The site on this antibiotic biosynthesis monooxygenase from Actinomadura posed a mixed chemical problem. Its largely helical surface offered a small nonpolar patch of leucine, proline and valine among lysine, arginine and glutamate side chains. A minibinder had to cover that patch while leaving the charges paired or solvated.

Target sequence: MALPEPPYIAVYITSILSDDLDGYDELNDQMVKLSEEQPGYLGRESLPGEGNEERVVIYWRDLESLKGWRLHPEHQVAMRAGRERYYTSYDIRVTRVEREYGFRRDPAG

Starting binder: LIDPNGEPWVLVELPFPAVGEVVRQRVPRYLAPDVRDFYREVEEEEPPEEALRRFRMYLVLLLLQYRRRNQ

Modelled complex:
Amino acid sequence: MALPEPPYIAVYITSILSDDLDGYDELNDQMVKLSEEQPGYLGRESLPGEGNEERVVIYWRDLESLKGWRLHPEHQVAMRAGRERYYTSYDIRVTRVEREYGFRRDPAG
Amino acid sequence: LIDPNGEPWVLVELPFPAVGEVVRQRVPRYLAPDVRDFYREVEEEEPPEEALRRFRMYLVLLLLQYRRRNQ
């Protein structure tokens, strides 16, 4: 995944799944595909979680792009389903990435 | 209209005055709070014509989801 130079938006989401997951995988796959089509979508990655915890970071170019996704009618109806059935809780943190640094060691040989 | 599962329905009437429209829709009563919350968000944060368009689409999708779950 290649991100542009900062700044950009990183949205950290931690969800606790319920016991009622009938239809969840299909709905989640639909929302992932829809989000990838939205203006300003930059990428996503899963983070380690334990048990019924689901953790993801989603990247957006700016807050305006994120607002478009938040207010997308299909996404809103899916969020309704999540609150009703699939999640017992979720936590969302909206952050702005100002700088990034890295190191990569070359493989041996 | 009588819901097959006996669910009560209410009429929501939500104005979009800048474009001269009022959206009138019957929805299951338990969904009305979410409908009013989304109305508030789009009315406050979107240009009027876009707010109306998104709100109408939301209602269509919400009711389709309800019907599929309650067939």
């Amino acid at each position: 995944m290649a991100l542009p130079e900062p700044p950009y938006i990183a949205v950290y989401i931690t969800s606790i799944l319920s016991d009622d997951l009938d239809g969840y995988d299909e709905l989640n796959d639909q929302m992932v595909k829809l989000s990838e089509e939205q203006p300003g979508y930059l990428g996503r990655e899963s983070l380690p979680g334990e048990g019924n915890e689901e953790r993801v970071v989603i990247y957006w170019r700016d807050l305006e792009s994120l607002k478009g996704w938040r207010l997308h009618p299909e996404h809103q109806v899916a969020m309704r389903a999540g609150r009703e059935r699939y999640y017992t809780s979720y936590d969302i943190r909206v952050t702005r990435v100002e700088r990034e640094y890295g190191f990569r060691r070359d493989p041996a040989g | 209209l009588i819901d097959p599962n006996g669910e009560p329905w209410v009429l929501v009437e939500l104005p979009f005055p800048a474009v001269g429209e009022v959206v009138r829709q019957r929805v299951p009563r338990y969904l009305a709070p979410d409908v009013r919350d989304f109305y508030r968000e789009v009315e406050e944060e979107e240009p009027p014509e876009e707010a109306l368009r998104r709100f109408r689409m939301y209602l269509v999708l919400l009711l389709l989801q309800y019907r599929r779950r309650n067939q």

All structures and outcomes here were computational predictions, untested by experiment. Every change was made to the binder, on the best design so far, called the incumbent.

## Step 1: Phe38 and Arg54

Glutamate went in place of Phe38, which lay against target Leu71 and Gln76, and tyrosine in place of Arg54, which touched target Pro73 and hydrogen-bonded to the backbone of Gly68 and Leu71. With both in place, the binder was predicted to underperform the incumbent badly. No reliable pose emerged, and neither change could be blamed alone.

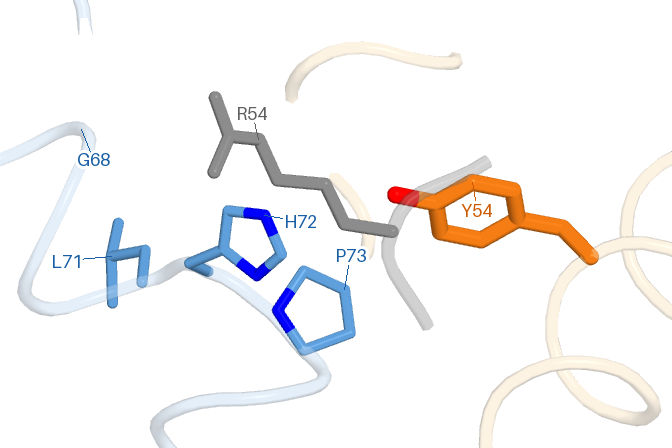
Tyrosine (orange) in place of Arg54 (gray), overlaid on the earlier pose, with target Gly68, Leu71 and Pro73 (blue). Here and below, any dashes link polar atoms that lie close in one sampled model; the description keeps to bonds found in a majority of the models.

## Step 2: Glu45

Aspartate went in place of Glu45, a first-helix residue that formed a salt bridge with target Arg70 and met Lys67 through packing and a backbone hydrogen bond. Against the incumbent, the variant lost on predicted affinity. Its pose was uncertain, but a shorter acid may have reached Arg70 poorly.

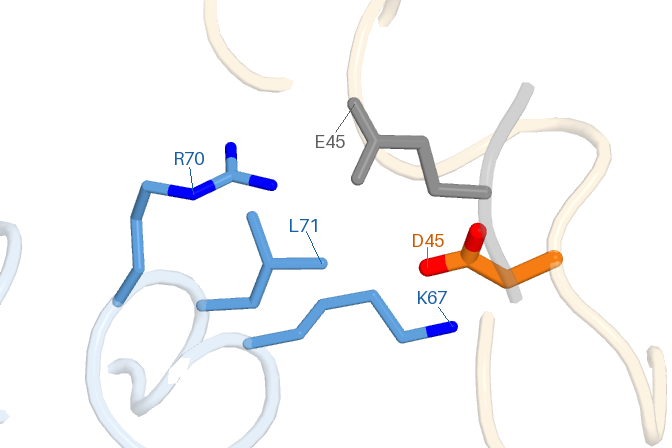
Aspartate in place of Glu45, overlaid on the earlier pose beside target Lys67, Arg70 and Leu71.

## Step 3: Leu62 and Arg69

On the second helix, valine went in place of Leu62, which touched target Val77, and tyrosine in place of Arg69, which paired with target Glu84 near the like charge of Arg85. With these changes, predicted binding weakened sharply. No dependable pose showed whether lost packing or lost charge pairing mattered more.

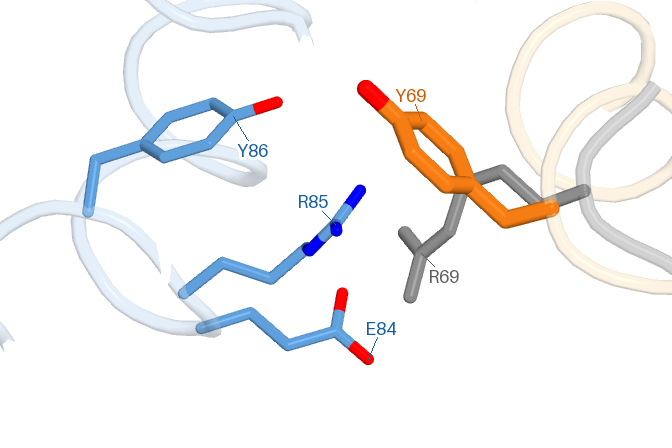
Tyrosine in place of Arg69, overlaid on the earlier pose beside target Glu84, Arg85 and Tyr86.

## Step 4: Glu41

Isoleucine went in place of Glu41, which paired with target Arg70 and rested on Leu71. Following this change, the binder was expected to bind more weakly. Its placement was unresolved; removing an acid near Arg70 was a plausible cost.

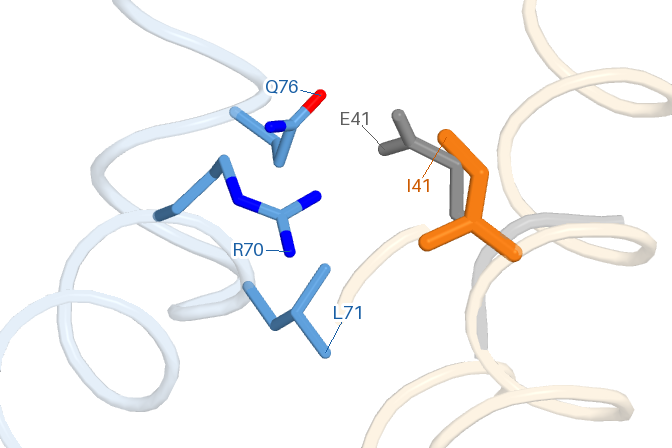
Isoleucine in place of Glu41, with target Arg70, Leu71 and Gln76.

## Step 5: Leu61

Tryptophan went in place of Leu61, which sat against target Pro73 and Glu74. The binder was now predicted to bind far less readily. No trustworthy pose resulted, though the indole may have been too bulky for this spot.

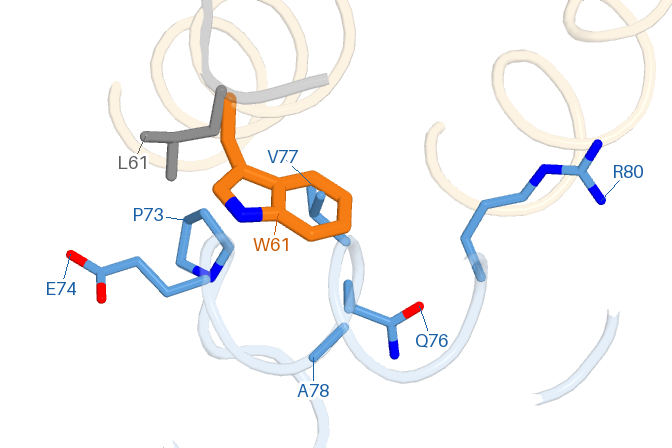
Tryptophan in place of Leu61, overlaid on the earlier pose near target Pro73, Glu74 and Val77.

## Step 6: Phe38

Valine went in place of Phe38, the first-helix ring against target Leu71 and Gln76. For this variant, modelled binding deteriorated greatly. The geometry remained uncertain, but a short, branched side chain probably could not fill the ring's space.

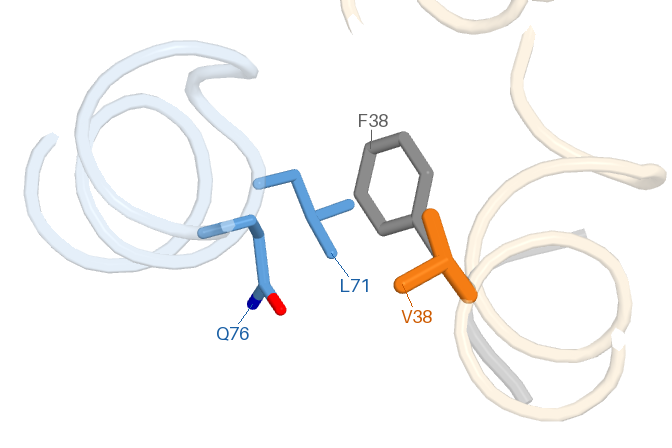
Valine in place of Phe38, overlaid on the earlier pose beside target Leu71 and Gln76.

## Step 7: Tyr58

Phenylalanine went in place of Tyr58, which reached from the second helix to target Pro73, Gln76 and Val77. With it in place, the binder outperformed the incumbent in prediction, and the change was kept. The ring retained Gln76 and Val77 but left Pro73, while binder Leu62 lost its packing on target Val77. Removing the hydroxyl may have made the ring cheaper to bury.

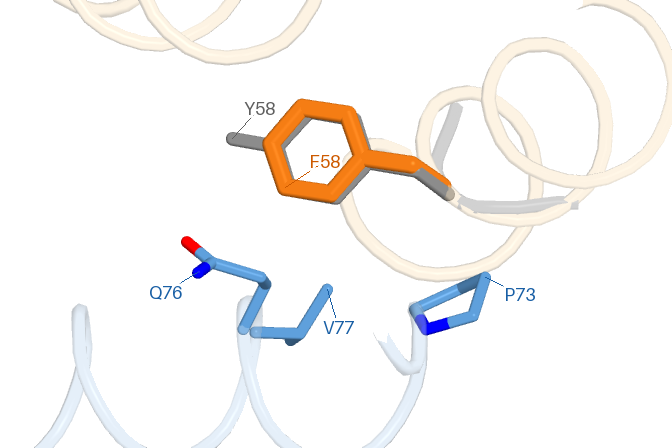
Phenylalanine in place of Tyr58, with target Pro73, Gln76 and Val77.

## Step 8: Leu61

Valine went in place of Leu61, which now touched target Pro73, Glu74 and Val77. Against the incumbent, this variant lost on computed affinity. It could not be placed reliably; valine perhaps lacked the reach to cover that surface.

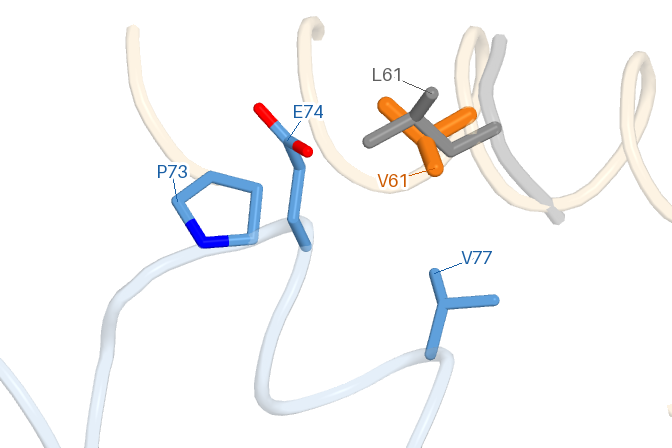
Valine in place of Leu61, with target Pro73, Glu74 and Val77.

## Step 9: Glu46

Leucine went in place of Glu46, a loop residue that paired with target Lys67 and leaned on Leu71. With this change, predicted binding improved greatly, and the variant became the incumbent. Leucine gave up the salt bridge and stayed against Leu71. A nonpolar partner there was likely worth more than an ion pair competing with water.

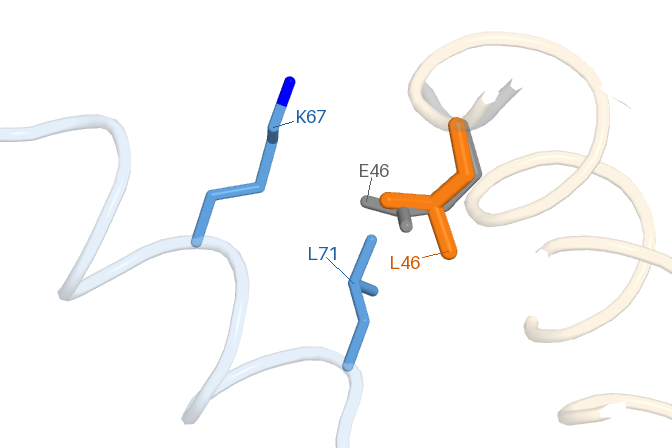
Leucine in place of Glu46, with target Lys67 and Leu71.

## Step 10: Glu41 and Gln65

Aspartate went in place of both Glu41, the partner of target Arg70 and Leu71, and Gln65, which touched target Val77. Following these changes, the binder was predicted to bind more strongly, and both were carried forward. Asp41 lost the salt bridge and only grazed Leu71, Asp65 stayed on Val77, and binder Arg69 stopped packing against target Arg85. These contacts did not clearly explain the gain, and neither change was tested alone.

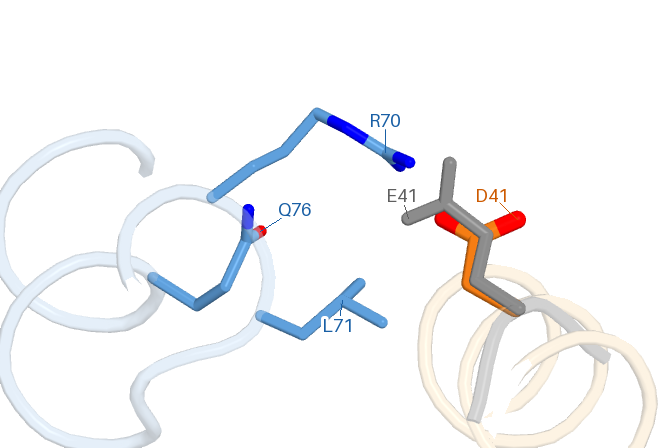
Aspartate in place of Glu41, with target Arg70, Leu71 and Gln76.

## Step 11: Glu45

Lysine went in place of Glu45, which contacted target Lys67 and Leu71 and paired with Arg70. The binder was now expected to bind far less readily. No credible pose emerged, but repulsion from Lys67 and Arg70 was a likely cause.

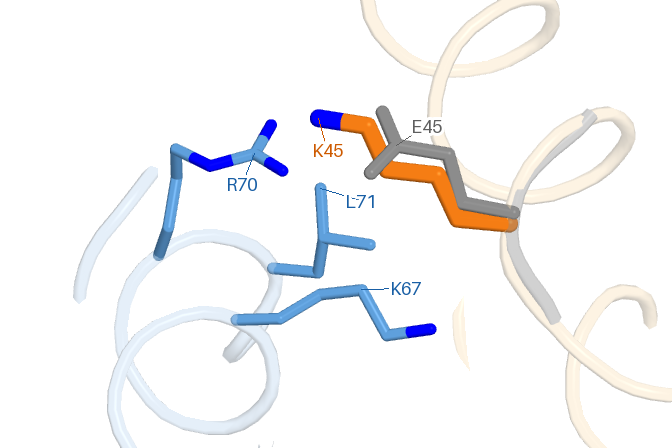
Lysine in place of Glu45, overlaid on the earlier pose beside target Lys67, Arg70 and Leu71.

## Step 12: Asp34 and Phe38

Tyrosine went in place of Asp34, which formed salt bridges with target Arg80 and Arg83, and leucine in place of Phe38, which covered target Leu71 and Gln76. For this variant, predicted binding deteriorated severely. Tyr34 still touched Arg80 and hydrogen-bonded to Gln76, including its backbone, but the salt bridges were gone. Leu38 kept only Gln76, while binder Phe58 gained target Pro73. Either lost charge pairing or lost cover on Leu71 could have outweighed the new contacts.

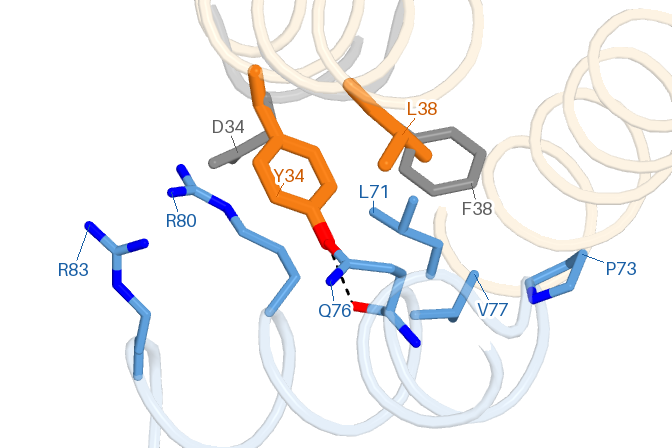
Tyrosine in place of Asp34 and leucine in place of Phe38, with target Leu71, Gln76, Arg80 and Arg83.

## Step 13: Leu64

Alanine went in place of Leu64, a second-helix residue without lasting target contact. With alanine in place, the binder matched the incumbent in prediction, and the change was set aside. Alanine made no consistent contact either, which probably explained the tie.

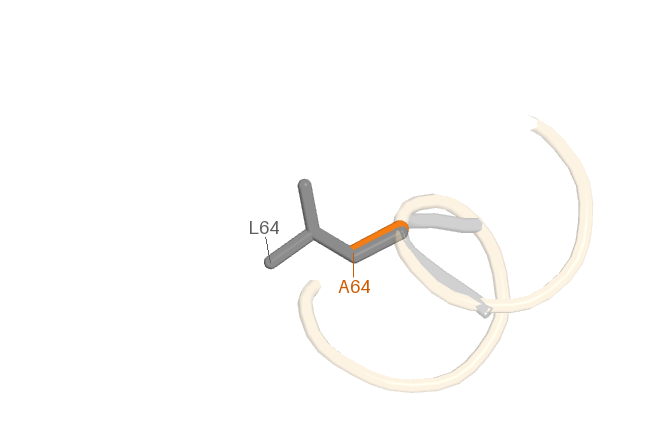
Alanine in place of Leu64, with no target residue near enough to draw.

## Step 14: Leu61

Phenylalanine went in place of Leu61, then against target Pro73 and Glu74. The variant tied with the incumbent on predicted affinity and was not kept. The ring held those contacts and added target Val77, while binder Phe58 gained target Pro73 and binder Leu62 regained Val77. A phenyl ring apparently fitted, but the extra contact brought no evident benefit.

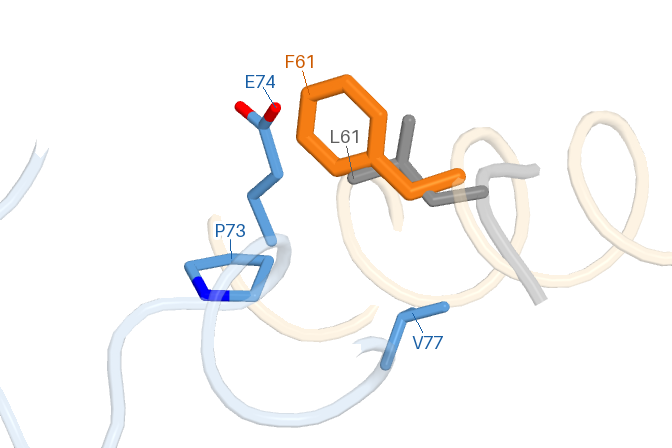
Phenylalanine in place of Leu61, with target Pro73, Glu74 and Val77.

## Step 15: Phe58 and Leu62

Aspartate went in place of Phe58, which lay on target Gln76 and Val77, and isoleucine in place of Leu62, which just brushed target Val77 and Arg80. With both, modelled binding weakened drastically, and the pose was unresolved. Putting a charge against Val77 seemed the likelier cause, though the changes were not separated.

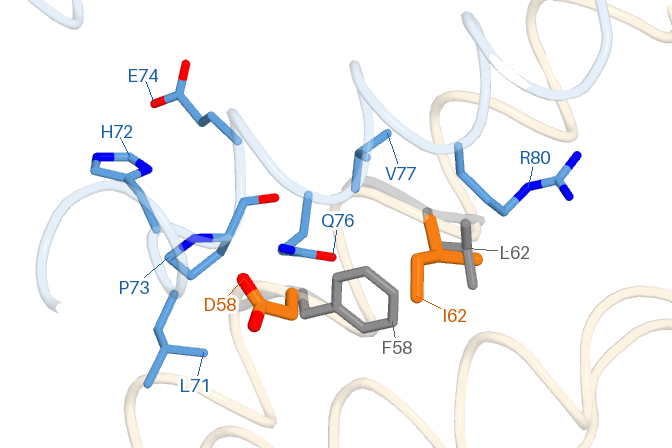
Aspartate in place of Phe58 and isoleucine in place of Leu62, overlaid on the earlier pose near target Gln76, Val77 and Arg80.

## Step 16: Asp65

Glutamate went in place of Asp65, which touched target Val77. Following this change, the binder was predicted to bind about as strongly as before, so the incumbent stayed. Glutamate also rested on Val77, suggesting that the acid's length mattered little here.

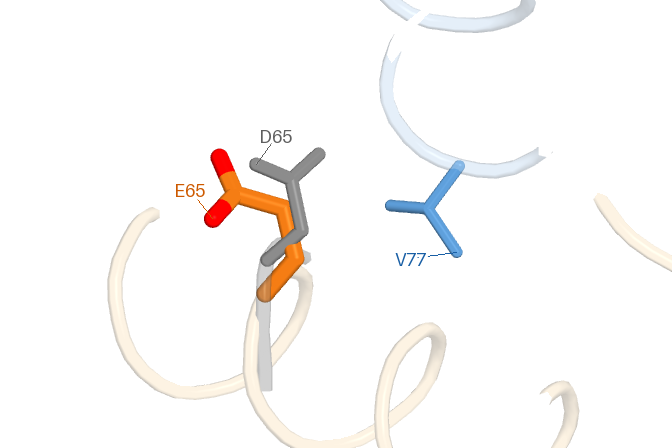
Glutamate in place of Asp65, with target Val77.

## Step 17: Leu46

Arginine went in place of Leu46, the loop's contact with target Leu71. The binder was now computed to bind far less readily. Arginine found no stable partner on the target. Binder Glu45 switched its salt bridge from target Arg70 to Lys67 and lost its backbone hydrogen bond, while binder Asp41 picked up target Arg70 and Leu71. This rearrangement apparently could not replace leucine's nonpolar packing.

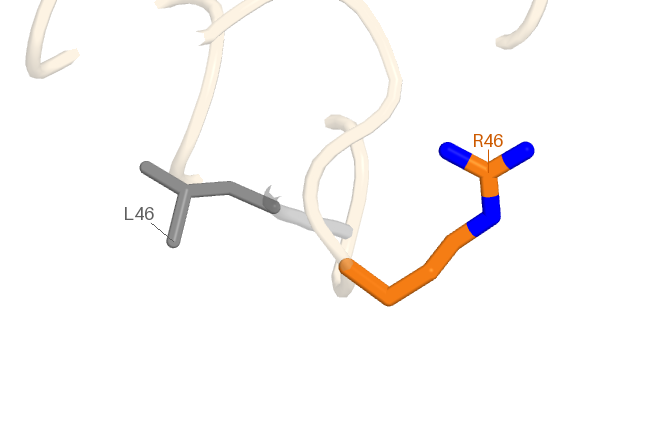
Arginine in place of Leu46, with the old binder overlaid on the new pose and no target residue near enough to draw.

## Step 18: Glu45

Valine went in place of Glu45, which engaged target Lys67, Arg70 and Leu71. For this variant, expected binding deteriorated sharply. Valine merely lay against Lys67, without the hydrogen bond or salt bridge, although binder Asp41 gained packing on target Leu71. Together with the aspartate and lysine results, this suggested that both length and negative charge mattered.

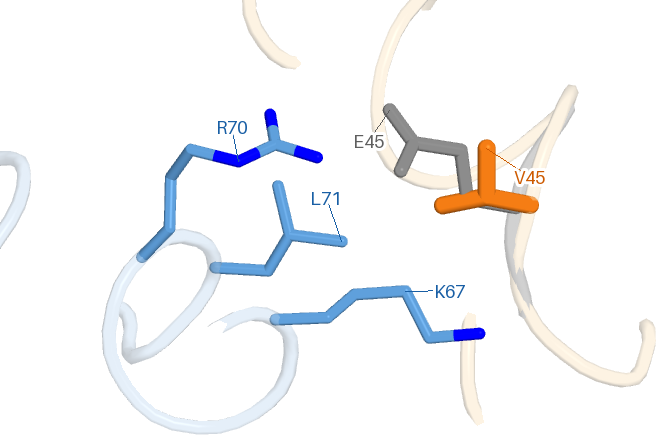
Valine in place of Glu45, with target Lys67, Arg70 and Leu71.

## The best design

The incumbent from step 10 finished best and was predicted to bind far better than the start. It carried aspartate in place of Glu41 and Gln65, leucine in place of Glu46, and phenylalanine in place of Tyr58.

Final binder: LIDPNGEPWVLVELPFPAVGEVVRQRVPRYLAPDVRDFYRDVEEELPPEEALRRFRMFLVLLLLDYRRRNQ

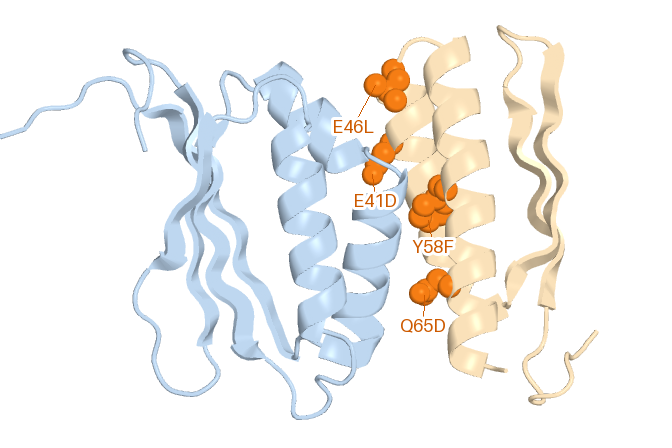
The final complex, with the target pale blue, the binder pale orange and side chains that differ from the start as orange spheres.

## What the predictions favored

The predictions favored nonpolar cover for the target's central patch: binder Phe38 and Leu46 on target Leu71, binder Phe58 on target Gln76 and Val77, and leucine or phenylalanine at binder position 61 over target Pro73 and Glu74. At the edge, they favored glutamate at binder position 45, facing target Lys67 and Arg70.

The best model also paired binder Asp34 with target Arg80 and Arg83, binder Arg69 with target Glu84, and binder Arg54 with the target backbone, though none was changed alone. Aspartates at binder positions 41 and 65 were favored together; position 65 also accepted glutamate, and position 64 alanine.

The predictions argued against valine at binder position 38, isoleucine at 41, a shortened, nonpolar or positive side chain at 45, a charge at 46, and valine or tryptophan at 61. A charge at 58 was probably also best avoided.